A proline in a surface loop stood at the heart of the binding site on the target, a dinitrogenase iron-molybdenum cofactor biosynthesis domain-containing protein from the Terrabacteria group. An 82-residue minibinder was modelled against this loop and the helices beside it. All structures, and every gain or loss in binding, came from computation and were not checked by experiment.

The target sequence, possibly a single domain of the protein, was: MKIAVASEGKYVSGHFGHCEGFTIYQVEDKKIKNEEFKPNPGHKPGYLPVFLKELDVNIVISGGMGATAQEIFNENGIEVVVGAEGLCSDTVEKFIKGELKSTGSVCTEHAHEGHCSE

The starting binder was: SNFFRNFDYDGLSEEDKDLLADMFEGDLGYASEESVERALEIFDKQGLTEKYASLPPREMVRALLKEMAREFMENQAEFYNR

Structure prediction before any mutation:
């Protein structure tokens, strides 16, 4: 499983399209096996979904992303997580544990009652 | 799936390329009226607006951006290498 995190240095970027690039985590048996940074390929409409799809990314994580981009990712079998913040590695660990996925939204685990999707 | 096959993206100014990319990636609800009008001008000059001409301007831009992205995803090897 490959997880791409929109990155500014080691931190999750708040802006999917304006990040420095994507930190790609290879996850096997609920463990991070590899980590590689890919620079943002630049400004072309719809280019980032193609870029991540060609990298065989299964999940993209960002601080924010517009509804149009989210729809295209979902149509192409890429799960989108928005509202993430902090260290990229911590975010991936939360996702692996199901703590980030259990919210399905910008909600932090355990801090947001009742409106995290299940 | 050939809706955007003849769209000349590489012929756009860098400003127009950035505009379309930003509108795809961001929330169109916050886009200015001028930006929406410019995006429609870009698509209209290449004959791409007729299919959605009955929609409000922001919805038309959203639909066109989605069609463009779908074309990129369907033809990723060919389009990506340009």

Binder residues Tyr9, Leu20, Ala21, Met68 and Phe72 gathered around that proline, target Pro45. The binder's first helix also reached the target loops bearing Phe16 and Gly66, while its third and fourth helices met the target helices bearing Val50 and Ile72. Each variant was built from and compared with the parent, meaning the best design up to that point.

The first variant combined p.Leu20Lys, p.Gly26Ser and p.Ala77Arg, and was predicted to bind far worse. In the parent, binder Leu20 lay against target Pro45, Gly26 grazed target Gly66 and Ala67, and Ala77 had no lasting contact. The variant could not be placed reliably on the target. Putting a charge beside the proline may have cost nonpolar contact, but the effects of the three edits could not be separated.

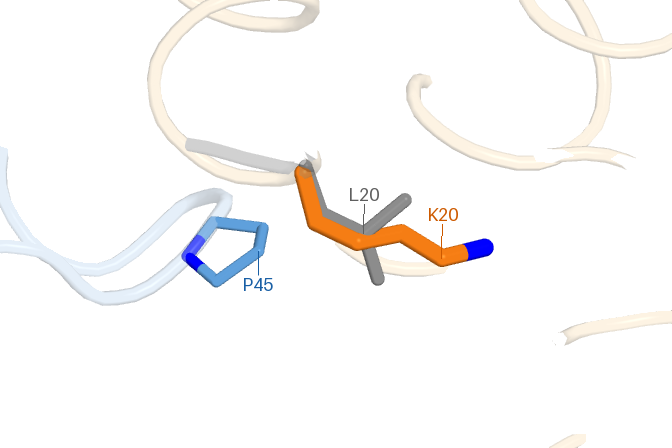
The p.Leu20Lys edit is overlaid on the parent's pose, with the old side chain gray, the new one orange and target Pro45 blue. Only one of the repeated predictions is pictured each time, with dashes for its possible hydrogen bonds; the description keeps to bonds found in a majority of the models.

The edit p.Met73Tyr, in the third helix, was predicted to weaken binding. The methionine had rested among target Pro49, Val50, Lys53 and Asn76, whereas the tyrosine variant had no dependable bound arrangement. A flexible side chain probably suited this space between target helices better than a rigid ring did.

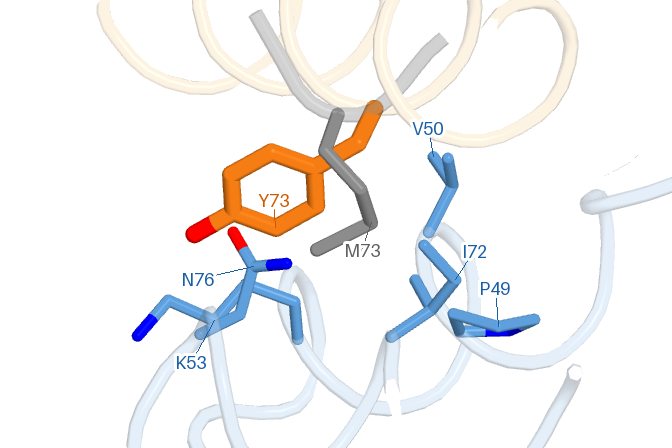
The p.Met73Tyr edit is overlaid on the parent's pose among target Pro49, Val50, Lys53, Ile72 and Asn76.

In the loop after the first helix, p.Gly26Leu was predicted to be tolerated, with no clear gain. Glycine had skimmed target Gly66 and Ala67, and leucine only brushed Gly66. The added hydrophobic group apparently found little surface to cover, and the parent was kept.

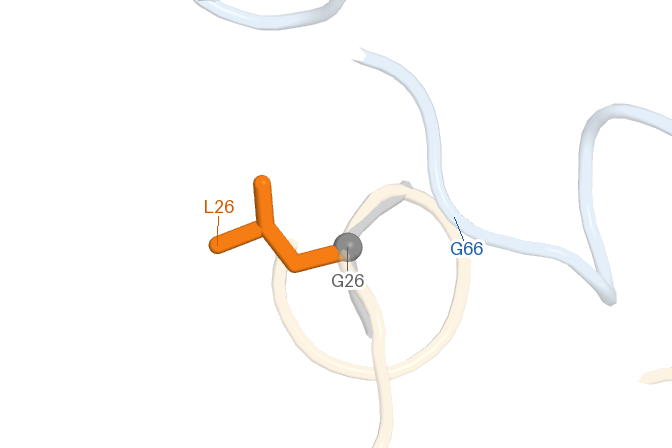
The p.Gly26Leu edit is shown beside target Gly66.

At the binder's C terminus, p.Arg82Ala was expected neither to help nor to hurt. The arginine's faint contact with target Lys44 disappeared, as did the packing of binder Ala21 against that lysine. The terminal side chain seemed to contribute little, and the edit was not carried forward.

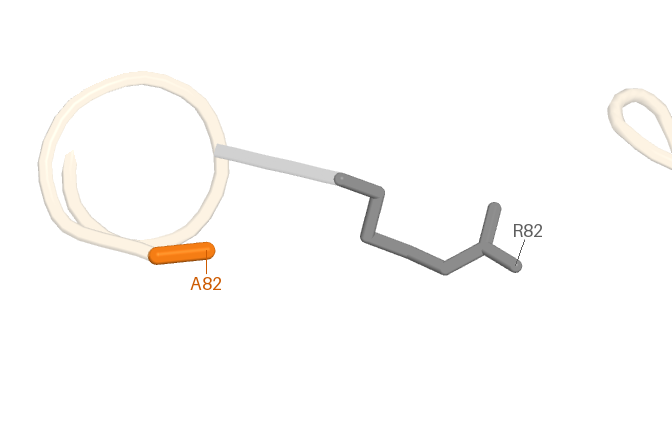
The p.Arg82Ala edit is shown with no target residue near enough to be drawn.

With p.Phe24Gln in its first helix, the binder was predicted to bind more weakly. The phenylalanine had nestled against target Gly46, Pro49, Thr68, Ala69 and Ile72, with a main-chain hydrogen bond to the backbone of target Ala69. No trustworthy pose emerged for the glutamine variant. A polar amide was presumably a poor substitute for an aromatic ring on this largely nonpolar patch.

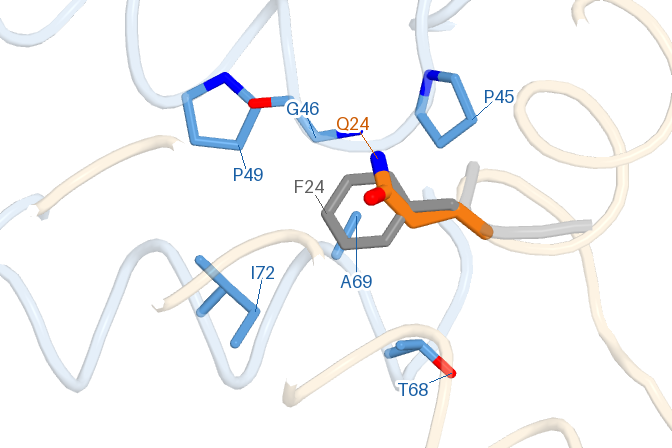
The p.Phe24Gln edit is overlaid on the parent's pose near target Pro49, Thr68, Ala69 and Ile72.

At the same position, p.Phe24Asp was expected to hurt, and it too left the binder's placement uncertain. Aspartate is too short to cover the surface that the ring had covered, and its charge is costly to remove from water. Both results suggested that this patch preferred a hydrophobic partner.

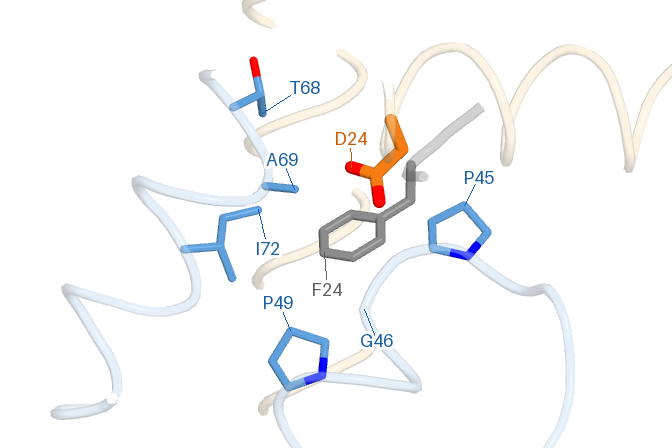
The p.Phe24Asp edit is shown with target Pro45, Gly46, Pro49, Thr68, Ala69 and Ile72.

A variant carrying p.Ala21Tyr, p.Phe24Leu and p.Met73Tyr was predicted to bind worse. Binder Ala21 had sat against target His43, Lys44 and Pro45, while binder Phe24 and Met73 both met target Pro49. The new contacts could not be assigned with confidence. Because p.Met73Tyr had been unfavorable alone, this result said little about the other two edits, and the starting design remained the parent.

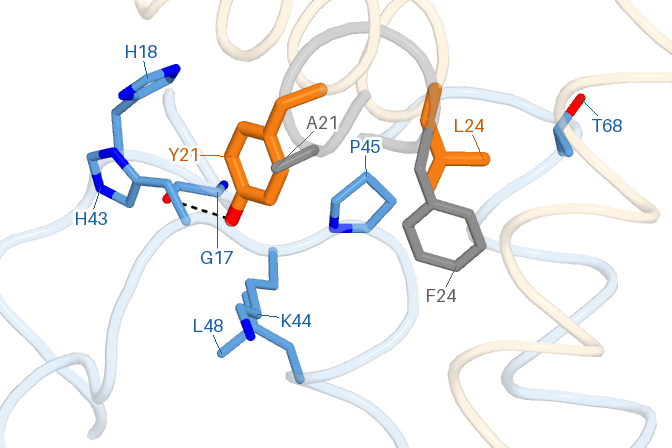
The p.Ala21Tyr and p.Phe24Leu edits are shown with target Gly17, His18, His43, Lys44, Pro45, Leu48 and Thr68.

In the third helix, p.Phe72Ala was predicted to strengthen binding greatly. Phenylalanine had leaned on target Pro45, whereas alanine only grazed target Gly46 and Val50. Binder Leu65 now reached Pro45, although binder Ala21 lost its packing there and binder Lys66 lost its packing on target Thr68. One reading was that the bulky ring had crowded the target loop and that removing it let the surfaces settle together. This variant became the parent.

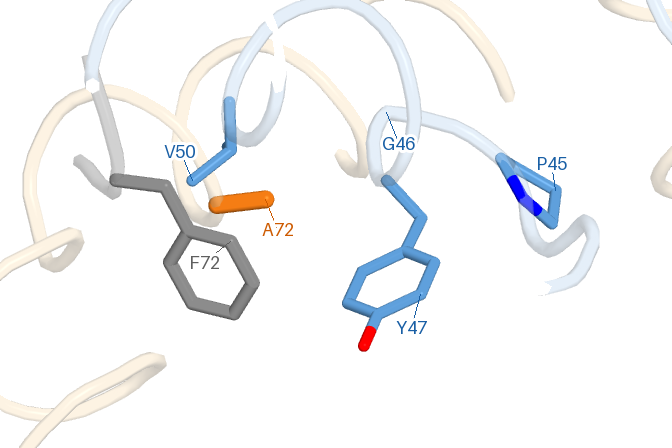
The p.Phe72Ala edit is shown with target Pro45, Gly46, Tyr47 and Val50.

On this background, p.Gly26Met was predicted to be damaging and was set aside. Methionine made only glancing contact with target Gly66, where glycine had skimmed both Gly66 and Ala67. The contacts did not explain the loss, since leucine had behaved similarly and been tolerated in the earlier parent.

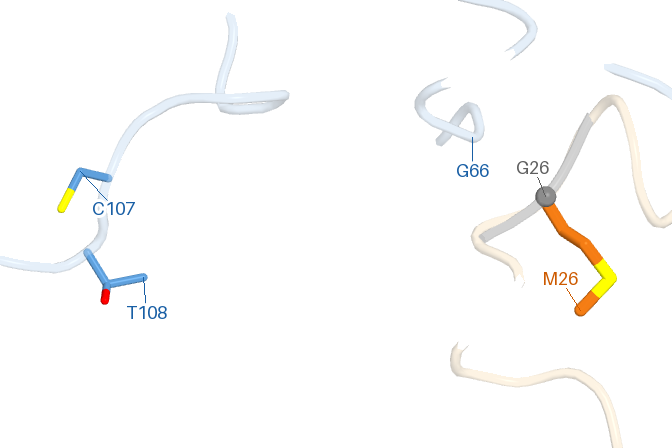
The p.Gly26Met edit is shown with target Gly66, Cys107 and Thr108.

The fourth-helix edit p.Gln76Pro was expected to help. In the parent, the glutamine had touched and hydrogen-bonded to target Glu54; proline lay against target Val50 instead, and the binder shifted. Binder Tyr80 gained packing on target Lys44 and a hydrogen bond to the backbone of target Pro45, which also gained binder Leu20 as a partner while losing binder Phe24 and Leu65. Proline often disturbs helices, but here its compact nonpolar ring may have suited the valine, or the benefit may have come from the shift. The edit was carried forward.

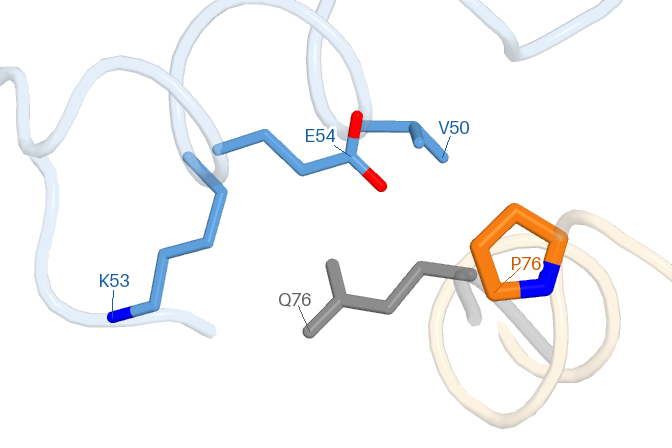
The p.Gln76Pro edit is shown with target Val50, Lys53 and Glu54.

The next variant joined p.Asp18Val, p.Glu25Tyr and p.Met68Tyr, and was predicted to bind more tightly. In the first helix, Val18 gave up the aspartate's hydrogen bond to target His43 and scarcely reached that residue. Binder Glu25 had also hydrogen-bonded to His43, besides lying against target Phe16 and Gly17 and pairing backbone to backbone with target Gly66. Tyr25 kept the Phe16, Gly17 and Gly66 contacts, packed against target His43, Leu48, Pro49 and Ala69, and hydrogen-bonded to the backbone of target Lys44, Tyr47 and Leu48.

In the third helix, Tyr68 covered target Pro45 as methionine had. Binder Phe24 and Leu65 returned to that proline, Leu20 left it, and binder Asp10 formed a salt bridge with target Lys44. Tyr25 changed the contacts most, and a ring tipped with a hydroxyl plausibly suited a nonpolar recess lined with backbone groups. The gain could nevertheless be assigned only to the three edits together, and all passed into the new parent.

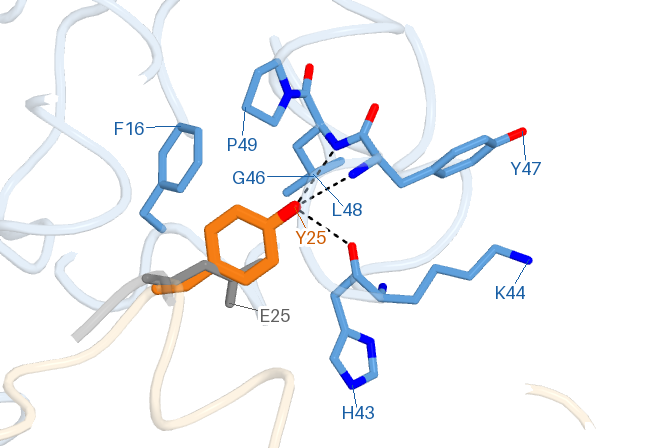
The p.Glu25Tyr edit is shown with target Phe16, His43, Lys44, Gly46, Tyr47, Leu48 and Pro49.

The loop edit p.Tyr30Lys left predicted binding about the same. Tyrosine had made no consistent contact, and lysine merely brushed target Ser117. The position appeared to lie outside the working interface, so the parent stood.

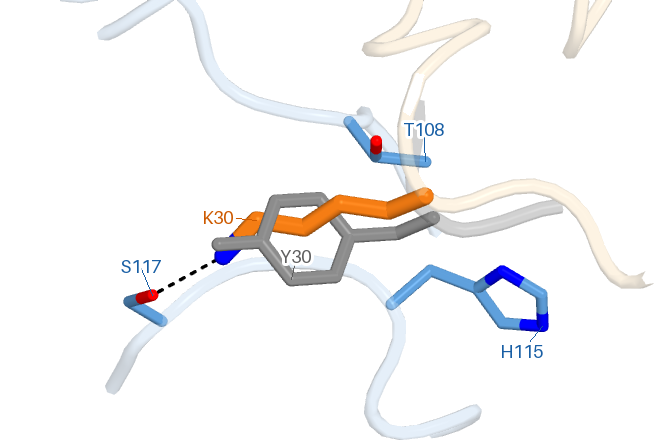
The p.Tyr30Lys edit is shown with target Thr108, His115 and Ser117.

In the first helix, p.Ala21Gly was predicted to be tolerated but was not retained. Alanine had pressed against target His43, while glycine only skimmed target His43 and Pro45. Binder Phe79 gained a backbone hydrogen bond with target Lys44. Either the methyl group mattered little or the new bond offset its loss.

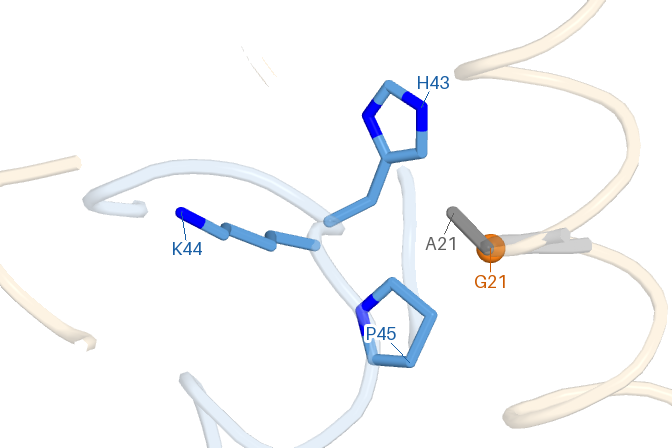
The p.Ala21Gly edit is shown with target His43, Lys44 and Pro45.

The p.Pro76Val variant was predicted to bind about as well as the parent, which kept its proline. Valine preserved the packing against target Val50 and also reached target Glu54. This suggested that the position was served by a compact nonpolar side chain and did not require proline's special backbone geometry.

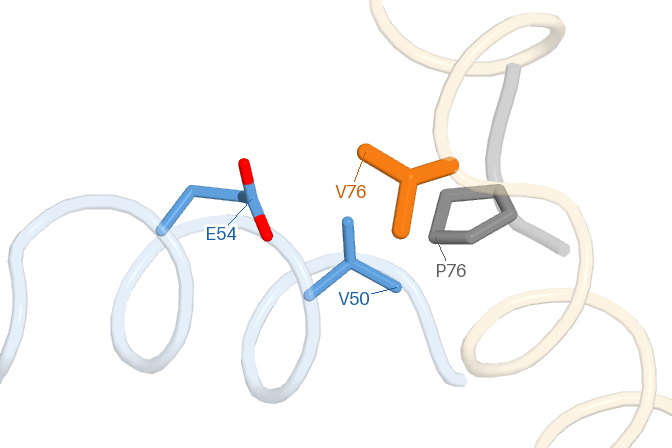
The p.Pro76Val edit is shown with target Val50 and Glu54.

The edit p.Tyr25Trp was predicted to weaken binding severely. Tryptophan retained much of the tyrosine's packing and reached target Met65 and Phe73, but the hydrogen bonds to the backbone of target Lys44, Tyr47 and Leu48 gave way to bonding with the backbone of target His43. Neighboring binder Phe24 also lost its hold on target Gly46 and Pro49. The larger ring probably could not replace the hydroxyl's bonds and disturbed its neighbor as well, so tyrosine stayed.

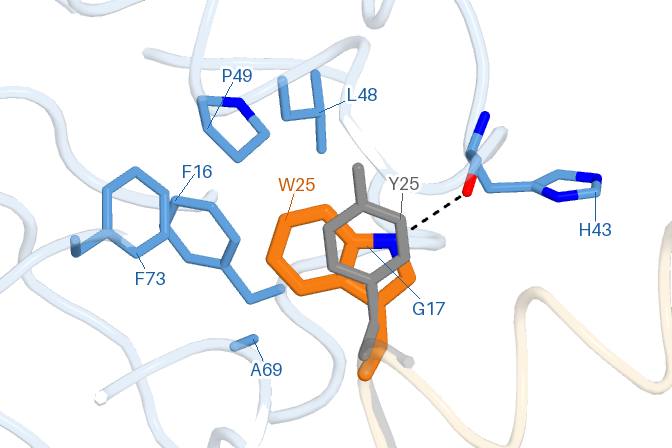
The p.Tyr25Trp edit is shown with target Phe16, Gly17, His43, Leu48, Pro49, Met65, Ala69 and Phe73.

A charge reversal in the third helix, p.Arg70Glu, was expected to make little difference. The arginine's salt bridge to target Glu75 was replaced by a close approach of like charges. Binder Lys66, however, formed a salt bridge with Glu75 while giving up its packing on target Glu71, which may have compensated. The parent was unchanged.

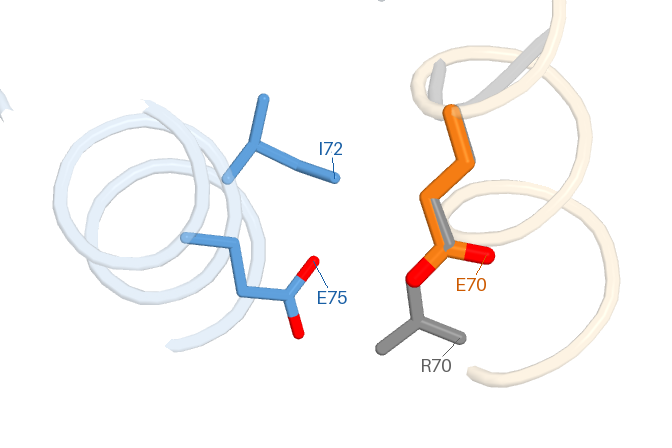
The p.Arg70Glu edit is shown with target Ile72 and Glu75.

At the same position, p.Arg70Tyr was predicted to be highly damaging. In place of the salt bridge, tyrosine hydrogen-bonded to target Glu75 and lay on target Ile72, while binder Ala69 lost its packing against that isoleucine. Loss of the positive charge alone was an unlikely cause, because glutamate had been tolerated. More plausibly, the ring interfered with the close fit of the two helices. Arginine was kept.

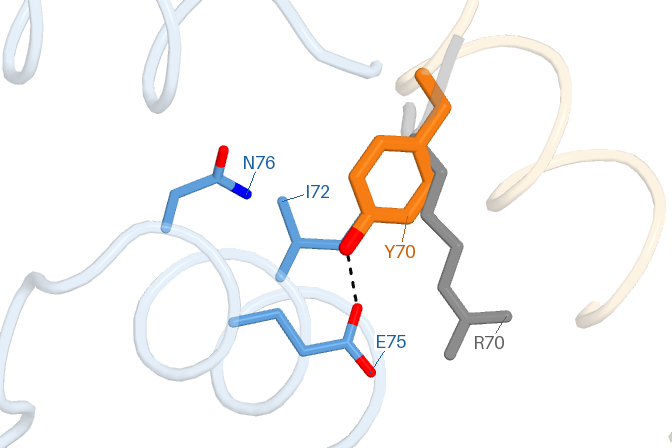
The p.Arg70Tyr edit is shown with target Ile72, Glu75 and Asn76.

Earlier in the third helix, p.Arg62Gln was predicted to be neutral and was not adopted. Arginine had hardly reached target Thr68, whereas glutamine both packed against it and hydrogen-bonded to it. The new bond may have done little more than replace bonds to water.

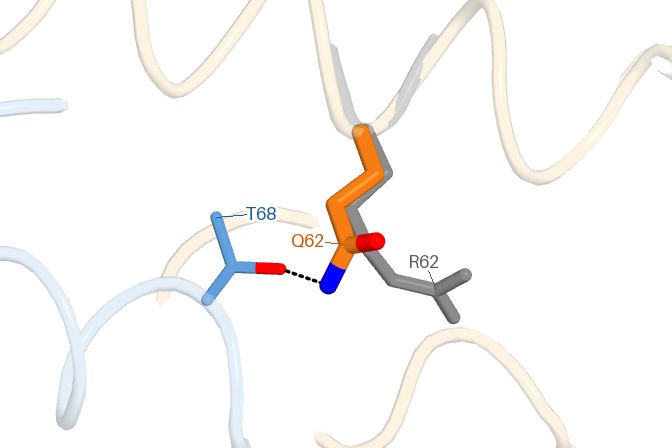
The p.Arg62Gln edit is shown beside target Thr68.

The best design overall carried p.Asp18Val, p.Glu25Tyr, p.Met68Tyr, p.Phe72Ala and p.Gln76Pro. It was predicted to bind far better than the starting binder, and its interface was modelled with confidence.

Its sequence was: SNFFRNFDYDGLSEEDKVLLADMFYGDLGYASEESVERALEIFDKQGLTEKYASLPPREMVRALLKEYAREAMENPAEFYNR

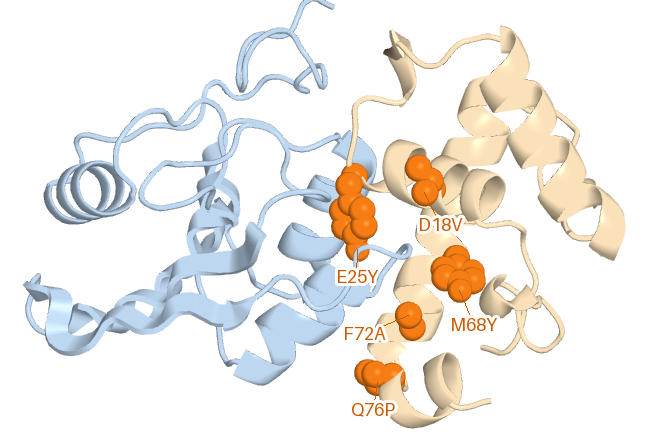
The whole final complex is shown with the target pale blue, the binder pale orange and the side chains that differ from the start as orange spheres.

Against this target, the predictions favored a pair of aromatic residues on the binder's first helix: phenylalanine at 24 for the nonpolar patch around target Pro49 and Ile72, and tyrosine at 25 to pack near target Phe16 while hydrogen-bonding to the target backbone. They also favored a flexible methionine at binder position 73, a small residue at 72, and a compact nonpolar one at 76, facing target Val50. In the best model, binder Tyr9, Leu65 and Tyr68 helped enclose target Pro45, and binder Tyr80 bonded to its backbone. Binder Asp10, Lys66 and Arg70 paired with target Lys44, Glu71 and Glu75, respectively, although the positive charge at 70 appeared replaceable.

The predictions argued against glutamine or aspartate at binder position 24, tryptophan at 25, methionine at 26, phenylalanine at 72, and tyrosine at 70 or 73, while the single edits at 21, 30, 62 and 82 made little difference. Added contacts alone did not ensure better predicted binding: the favored binder had well-fitted rings at 24 and 25 and kept them out of positions 70, 72 and 73.